Scientist: The target is a Burkholderiales thiol-disulfide isomerase/thioredoxin: MPASEPLLIACLCAAWCGTCREYEPLFDSLRSEHPGARFAWVDIEDNDEVLGPIDVENFPTLLIARGDTPLFFGTVMPHLQTLARLVQSAVDGNLPGVREAGLEGMPARIRALPSDGL

The starting binder is a nanobody: QVQLQESGGGLVQAGDSLRLSCAASGRTDSIFPVGWFRQAPGKEREFVAGINLRSDRLHYADFVKGRFTISRDNVKNTVYLQMNSLKPEDTAVYYCAAGDKFSLRWKVEKFDYWGQGTQVTVSS

Folding the sequences together gives this model.
Amino acid sequence: MPASEPLLIACLCAAWCGTCREYEPLFDSLRSEHPGARFAWVDIEDNDEVLGPIDVENFPTLLIARGDTPLFFGTVMPHLQTLARLVQSAVDGNLPGVREAGLEGMPARIRALPSDGL
Amino acid sequence: QVQLQESGGGLVQAGDSLRLSCAASGRTDSIFPVGWFRQAPGKEREFVAGINLRSDRLHYADFVKGRFTISRDNVKNTVYLQMNSLKPEDTAVYYCAAGDKFSLRWKVEKFDYWGQGTQVTVSS
């Protein structure tokens, strides 16, 4: 059974980055297919407080979390299929989790951001 | 490939203002974080203020507390640091730095191009 805690799918990006601008519509296209998950587009230059000790230098960077537990964190190729497979694996409970230090609290800080119009 | 030249330093009294300039020449179309750093004797180089030339967002170290303002003139390929309400602890060599990699943390090692520095001395 899928876990009862809510999923967060967050993309950490920057407005000046052309790859980010191209990726955003692909990211948005999956929202309607996964209504139980929170999809968040985060401009990290405007919202650097969400990063804590983490420094993100490459875009797009994806965070997937269930509740407050990170399941995936990393730079990804800006392809719809890559995102779709990762999100489906998270929904299915098939992501093994993340060992990277410094991710504590990042999901909660992202969830605390004001919702955009998505 | 990119040359940076600072100017505008000098000897002033506490409370005075100075405006530093950083003129860029060469292949400037790829640079986009530009920052001011300073180094006092016996201390490590520290971030003062920066601008992301692609987003126009401005960044300041906490000790600035609104006393300094960074700005740009794209026609002249020049970045400025307006320093107001100067204090003796602002005495340092001020360096302009530029890079082609984004960094929210404004770390010295992220910058590939550096000017030679301009001395600012603030007497009490």

Where does it sit?

Colleague: Mostly on target loops, around Trp16, Phe59 and an acid-rich stretch from Ile44 to Glu57. Numbering is sequential along each chain, and all mutations are the binder's. Structures and outcomes alike are computed, not measured. Each design is compared with the template, the best so far.

Scientist: Does phenylalanine 32 to methionine, with phenylalanine 102 to leucine, strengthen binding?

Colleague: No, predicted binding weakens. Phe32 in CDR1 and Phe102 in CDR3 both lie against target Trp16, with Phe102 also reaching Glu45 and Phe59. The variant has no reliable pose, perhaps because flat rings suit that aromatic surface.

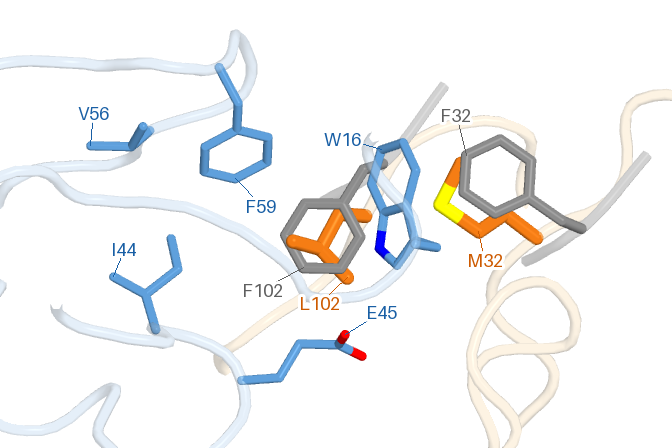
Positions 32 and 102 becoming methionine and leucine near target Trp16 and Phe59, with old side chains gray, new ones orange and target residues blue. In every panel, a dashed line is a polar contact in that particular model; the text goes by what most predictions agree on, which may be fewer bonds.

Scientist: Does arginine 54 to tyrosine, with serine 103 to lysine, impair binding?

Colleague: Yes, severely, in the prediction. Arg54 in CDR2 rests on target Trp16, while Ser103 in CDR3 grazes Asp55 and Glu57. With no trustworthy pose afterward, the cause is unclear.

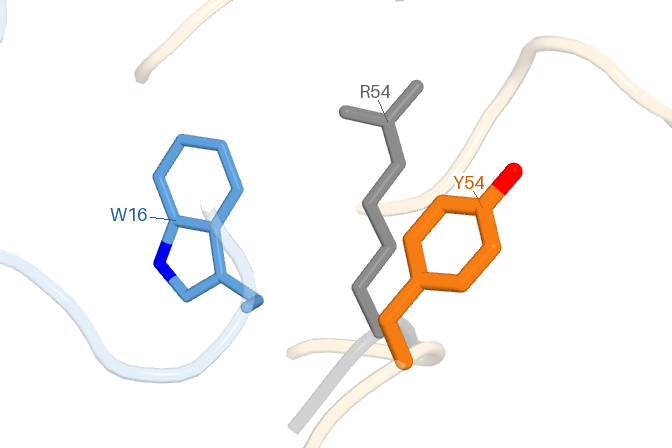
Arginine 54 to tyrosine by target Trp16, overlaid on the earlier pose.

Scientist: Which way does binding go with lysine 110 to asparagine?

Colleague: No real change is predicted. This CDR3 residue loses its salt bridge to target Glu57, but binder Ser103 and Lys107 gain polar contacts with Asp55, which may compensate.

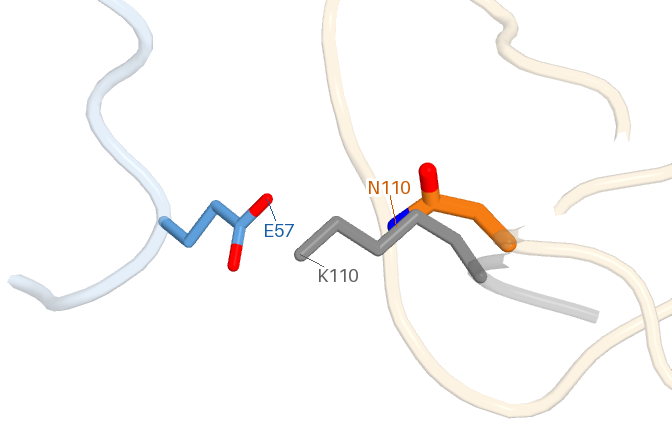
Lysine 110 to asparagine near target Glu57.

Scientist: Which binds more tightly, the template or isoleucine 31 to leucine with arginine 105 to lysine?

Colleague: The variant, by prediction, so it becomes the template. Position 31 in CDR1 makes no lasting contact either way. Lys105 in CDR3 keeps arginine's hydrogen bond to the target's Gly52 backbone but drops the one to Ile54. Binder Leu104 leaves Asp48, and its backbone and Ser103 now hydrogen-bond to target Asp55. That reseating may help, though neither mutation is isolated.

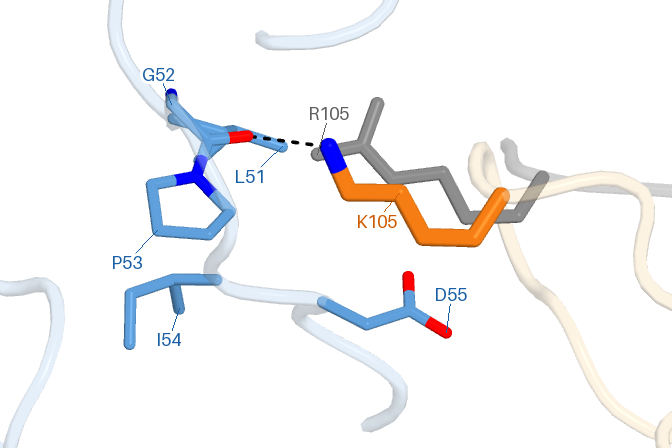
Arginine 105 to lysine beside target Gly52, Ile54 and Asp55.

Scientist: Where does affinity move with asparagine 52 to tyrosine and leucine 104 to valine?

Colleague: Downward, as modelled. In CDR2, Tyr52 merely leans on target Glu45, where asparagine makes a hydrogen bond. Val104 keeps target Ile44 and Asp55 but trades Glu45 for Asp48 and Leu51. A looser hold on Glu45 may outweigh the new packing.

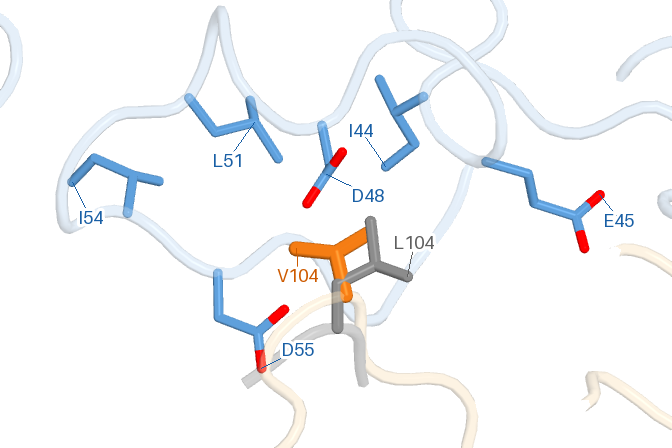
Leucine 104 to valine among target Ile44, Glu45, Asp48 and Leu51.

Scientist: Should arginine 54 to methionine, with lysine 105 to isoleucine, bind worse than the template?

Colleague: No, about the same is expected, and the template stays. Met54 still rests on target Trp16. Ile105 still touches Asp55, but its hydrocarbon side chain cannot hydrogen-bond to Gly52.

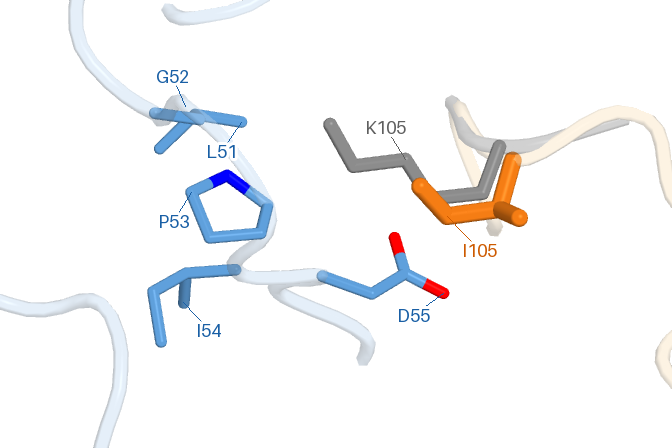
Lysine 105 to isoleucine near target Gly52 and Asp55.

Scientist: Does lysine 110 to proline tighten the hold?

Colleague: No, the predicted hold weakens. In this template, Lys110 forms salt bridges with target Asp55 and Glu57, and proline loses them. Since asparagine is tolerated in the starting design, proline's rigidity or the newer Asp55 pairing may be what matters.

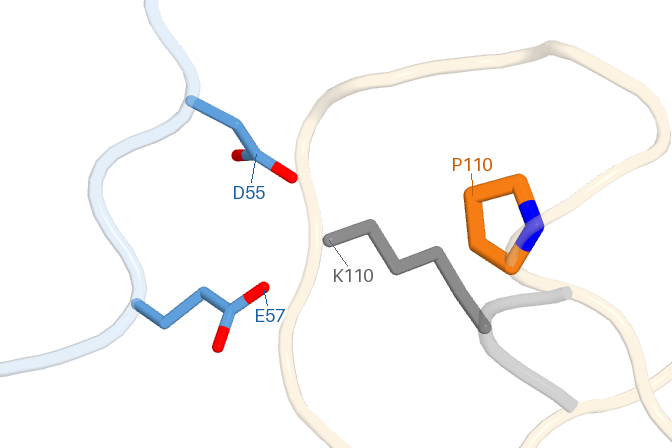
Lysine 110 to proline near target Asp55 and Glu57.

Scientist: Does arginine 54 to methionine alone harm binding?

Colleague: No, predicted binding improves, and this becomes the template. Both side chains lie on target Trp16, but flexible, uncharged methionine may fit the ring more comfortably. This suggests that Ile105 cancels the benefit in the earlier pairing.

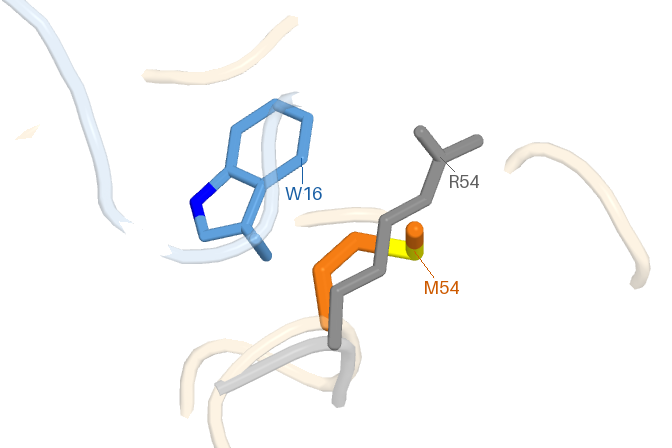
Arginine 54 to methionine against target Trp16.

Scientist: What is the direction for asparagine 52 to serine with lysine 101 to leucine?

Colleague: Sharply downward, in the prediction. Asn52 hydrogen-bonds to target Glu45, and Lys101 in CDR3 skims Glu57. The variant cannot be placed reliably; shortening a hydrogen-bond donor or removing positive charge near acids could be responsible.

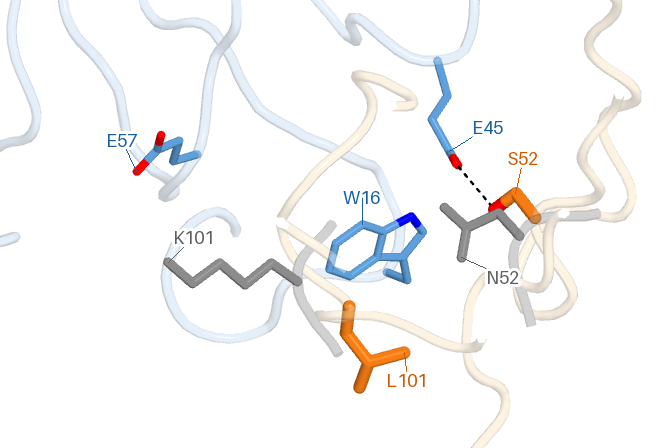
Positions 52 and 101 becoming serine and leucine near target Glu45 and Glu57.

Scientist: Which holds tighter, the template or phenylalanine 32 to tyrosine with phenylalanine 102 to leucine?

Colleague: The template, by a wide predicted margin. Both phenylalanines contact target Trp16, and the pose becomes uncertain even with a ring kept at 32. That casts suspicion on Leu102, without isolating it.

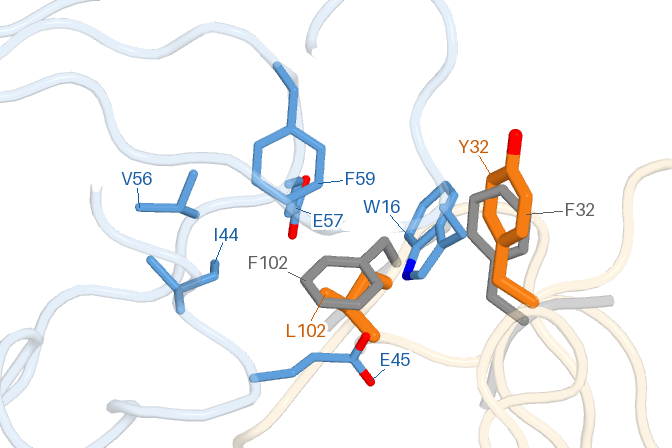
Positions 32 and 102 becoming tyrosine and leucine near target Trp16 and Phe59.

Scientist: How does affinity respond to arginine 57 to tyrosine with phenylalanine 102 to proline?

Colleague: Computed affinity falls steeply, and no dependable pose emerges. Arg57 in CDR2 pairs with target Asp43 and Asp46, which neutral tyrosine cannot do by charge. Proline also removes the ring against Trp16 and Phe59. Either loss could matter.

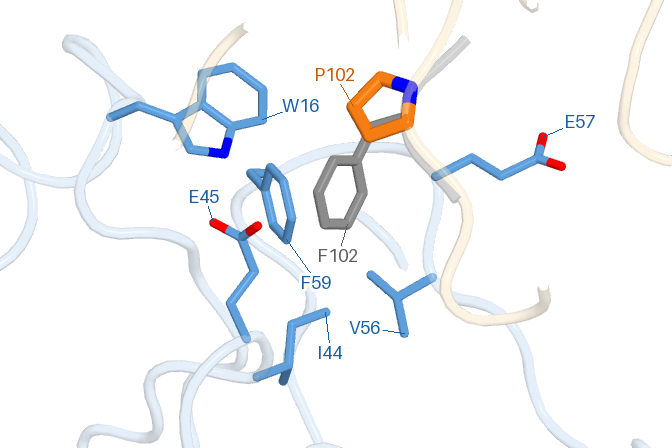
Phenylalanine 102 to proline near target Trp16 and Phe59, overlaid on the earlier pose.

Scientist: Should serine 55 to arginine, with phenylalanine 102 to tyrosine, bind less well?

Colleague: Yes, it is predicted to. In CDR2, Arg55 replaces serine's hydrogen bond to target Glu45 with salt bridges to Asp43, Glu45 and Asp46, and touches Trp16. Tyr102 keeps its packing and adds a hydrogen bond to Glu45. Binder Leu104 loses Glu45, hinting at crowding, but the contacts don't really explain the decline.

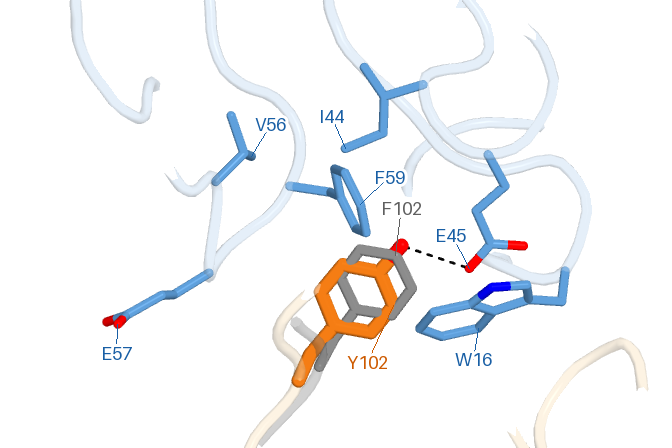
Phenylalanine 102 to tyrosine among target Trp16, Glu45 and Phe59.

Scientist: Does phenylalanine 32 to lysine, with asparagine 52 to glutamine, strengthen binding?

Colleague: Yes, predicted binding strengthens, and both carry forward. Lys32 only brushes target Trp16, and Gln52 gives up the hydrogen bond to Glu45, so neither old contact is indispensable. Binder Arg57 gains a salt bridge to Glu45, which, along with added positive charge near an acidic site, may explain the improvement.

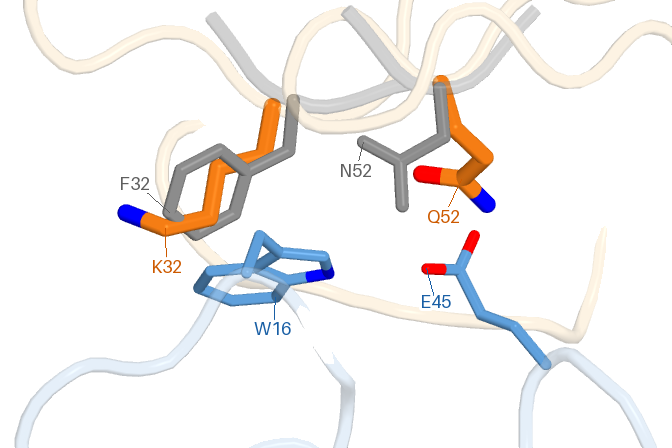
Positions 32 and 52 becoming lysine and glutamine near target Trp16 and Glu45.

Scientist: Does serine 103 to aspartate impair binding?

Colleague: Yes, heavily, as modelled. A hydrogen bond to target Asp55 gives way to neighboring negative charges. Binder Leu104 loses its backbone bond to Asp55 and Lys110 its packing there, suggesting that repulsion unseats the loop.

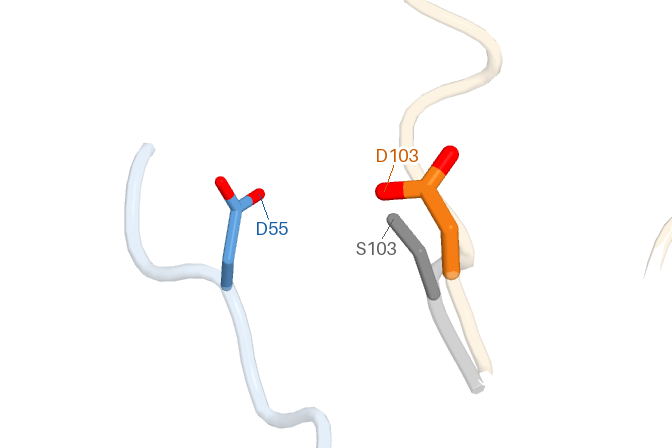
Serine 103 to aspartate beside target Asp55.

Scientist: Which way does binding shift with lysine 32 to leucine and serine 55 to tryptophan?

Colleague: Far downward, by prediction, with no credible pose. Lys32 hardly meets target Trp16, but Ser55 hydrogen-bonds to Glu45, where tryptophan may be too bulky. The lost charge could also contribute.

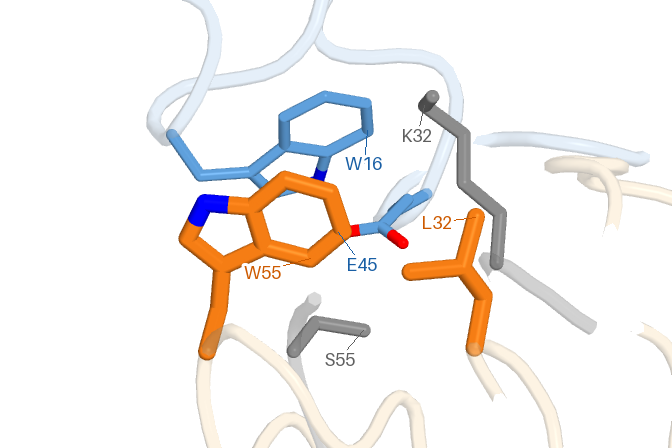
Positions 32 and 55 becoming leucine and tryptophan near target Trp16 and Glu45.

Scientist: Which binds better, the template or lysine 32 to threonine with serine 55 to asparagine?

Colleague: The template is predicted to be much tighter. Asn55 keeps the hydrogen bond to target Glu45, but Thr32 makes no lasting contact and binder Arg57 loses its Glu45 salt bridge. That pairing again tracks the outcome.

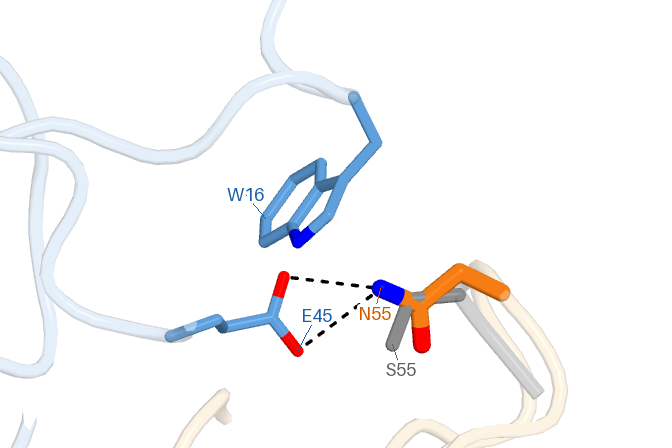
Serine 55 to asparagine near target Trp16 and Glu45.

Scientist: Where does affinity go with serine 55 to histidine and phenylalanine 102 to lysine?

Colleague: Steeply down in the prediction, leaving the pose unresolved. Histidine may crowd serine's place at target Glu45, and lysine offers no ring to Trp16 and Phe59.

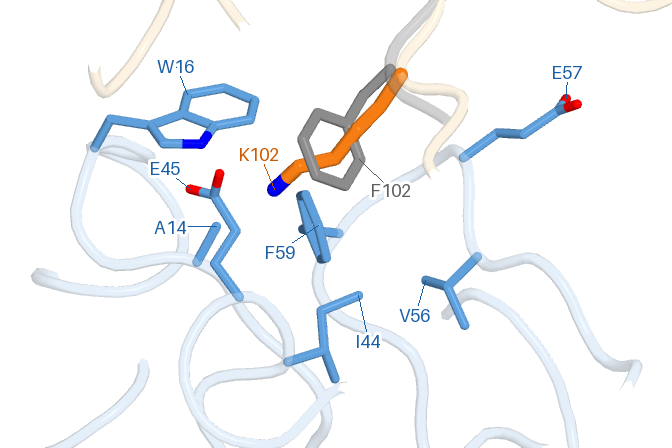
Phenylalanine 102 to lysine near target Trp16 and Phe59, overlaid on the earlier pose.

Scientist: Should lysine 105 to proline bind worse than the template?

Colleague: Yes, far worse is expected. Pro105 leaves target Gly52, Pro53 and Asp55 for Leu51. Binder Phe102 and Leu104 find new contacts, but Ser103 and Leu104 lose their hydrogen bonds to Asp55. Proline probably reshapes the loop.

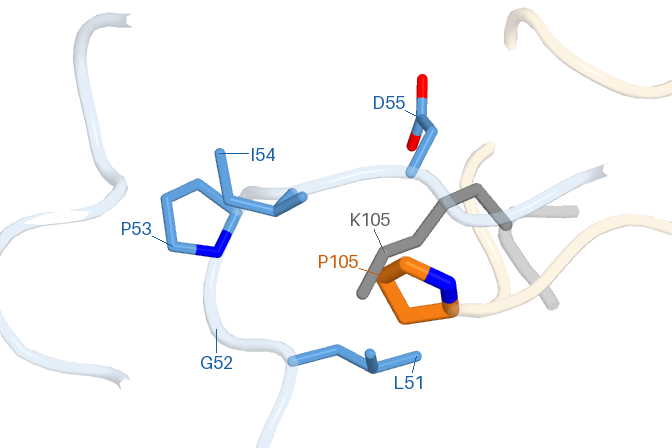
Lysine 105 to proline near target Leu51, Gly52 and Asp55.

Scientist: Which design is best overall?

Colleague: The one carrying Leu31, Lys32, Gln52, Met54 and Lys105: QVQLQESGGGLVQAGDSLRLSCAASGRTDSLKPVGWFRQAPGKEREFVAGIQLMSDRLHYADFVKGRFTISRDNVKNTVYLQMNSLKPEDTAVYYCAAGDKFSLKWKVEKFDYWGQGTQVTVSS

It is predicted to bind far better than the start, with moderate confidence in its interface.

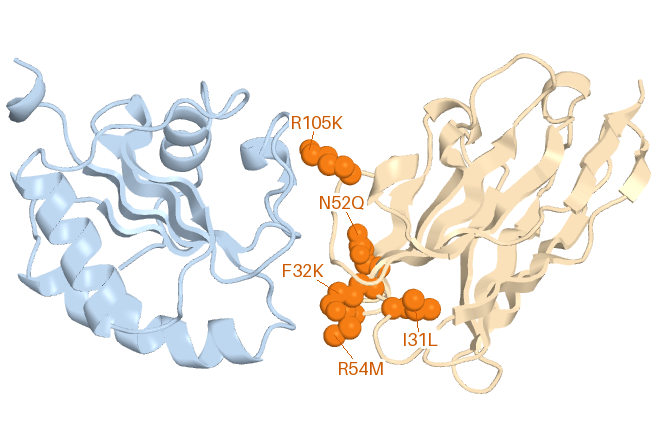
The final complex, with the target pale blue, the binder pale orange and changed side chains as orange spheres.

Scientist: What does this target want from a binder?

Colleague: The predictions favor nonpolar cover for its hydrophobic residues: binder Met54 on Trp16, Phe102 on Trp16 and Phe59, and Leu104 on Ile44. For its acids, they favor hydrogen-bond donors and positive charge: small Ser55 at Glu45, Arg57 at Glu45 and Asp46, Ser103 and the Leu104 backbone at Asp55, and Lys110 at Asp55 and Glu57. Lys105 adds a bond to the Gly52 backbone.

They disfavor negative charge at binder position 103 and proline at 105 or 110. Every design that enlarges Ser55 or replaces Phe102 also fares worse, although each carries another mutation, so those cautions are less certain.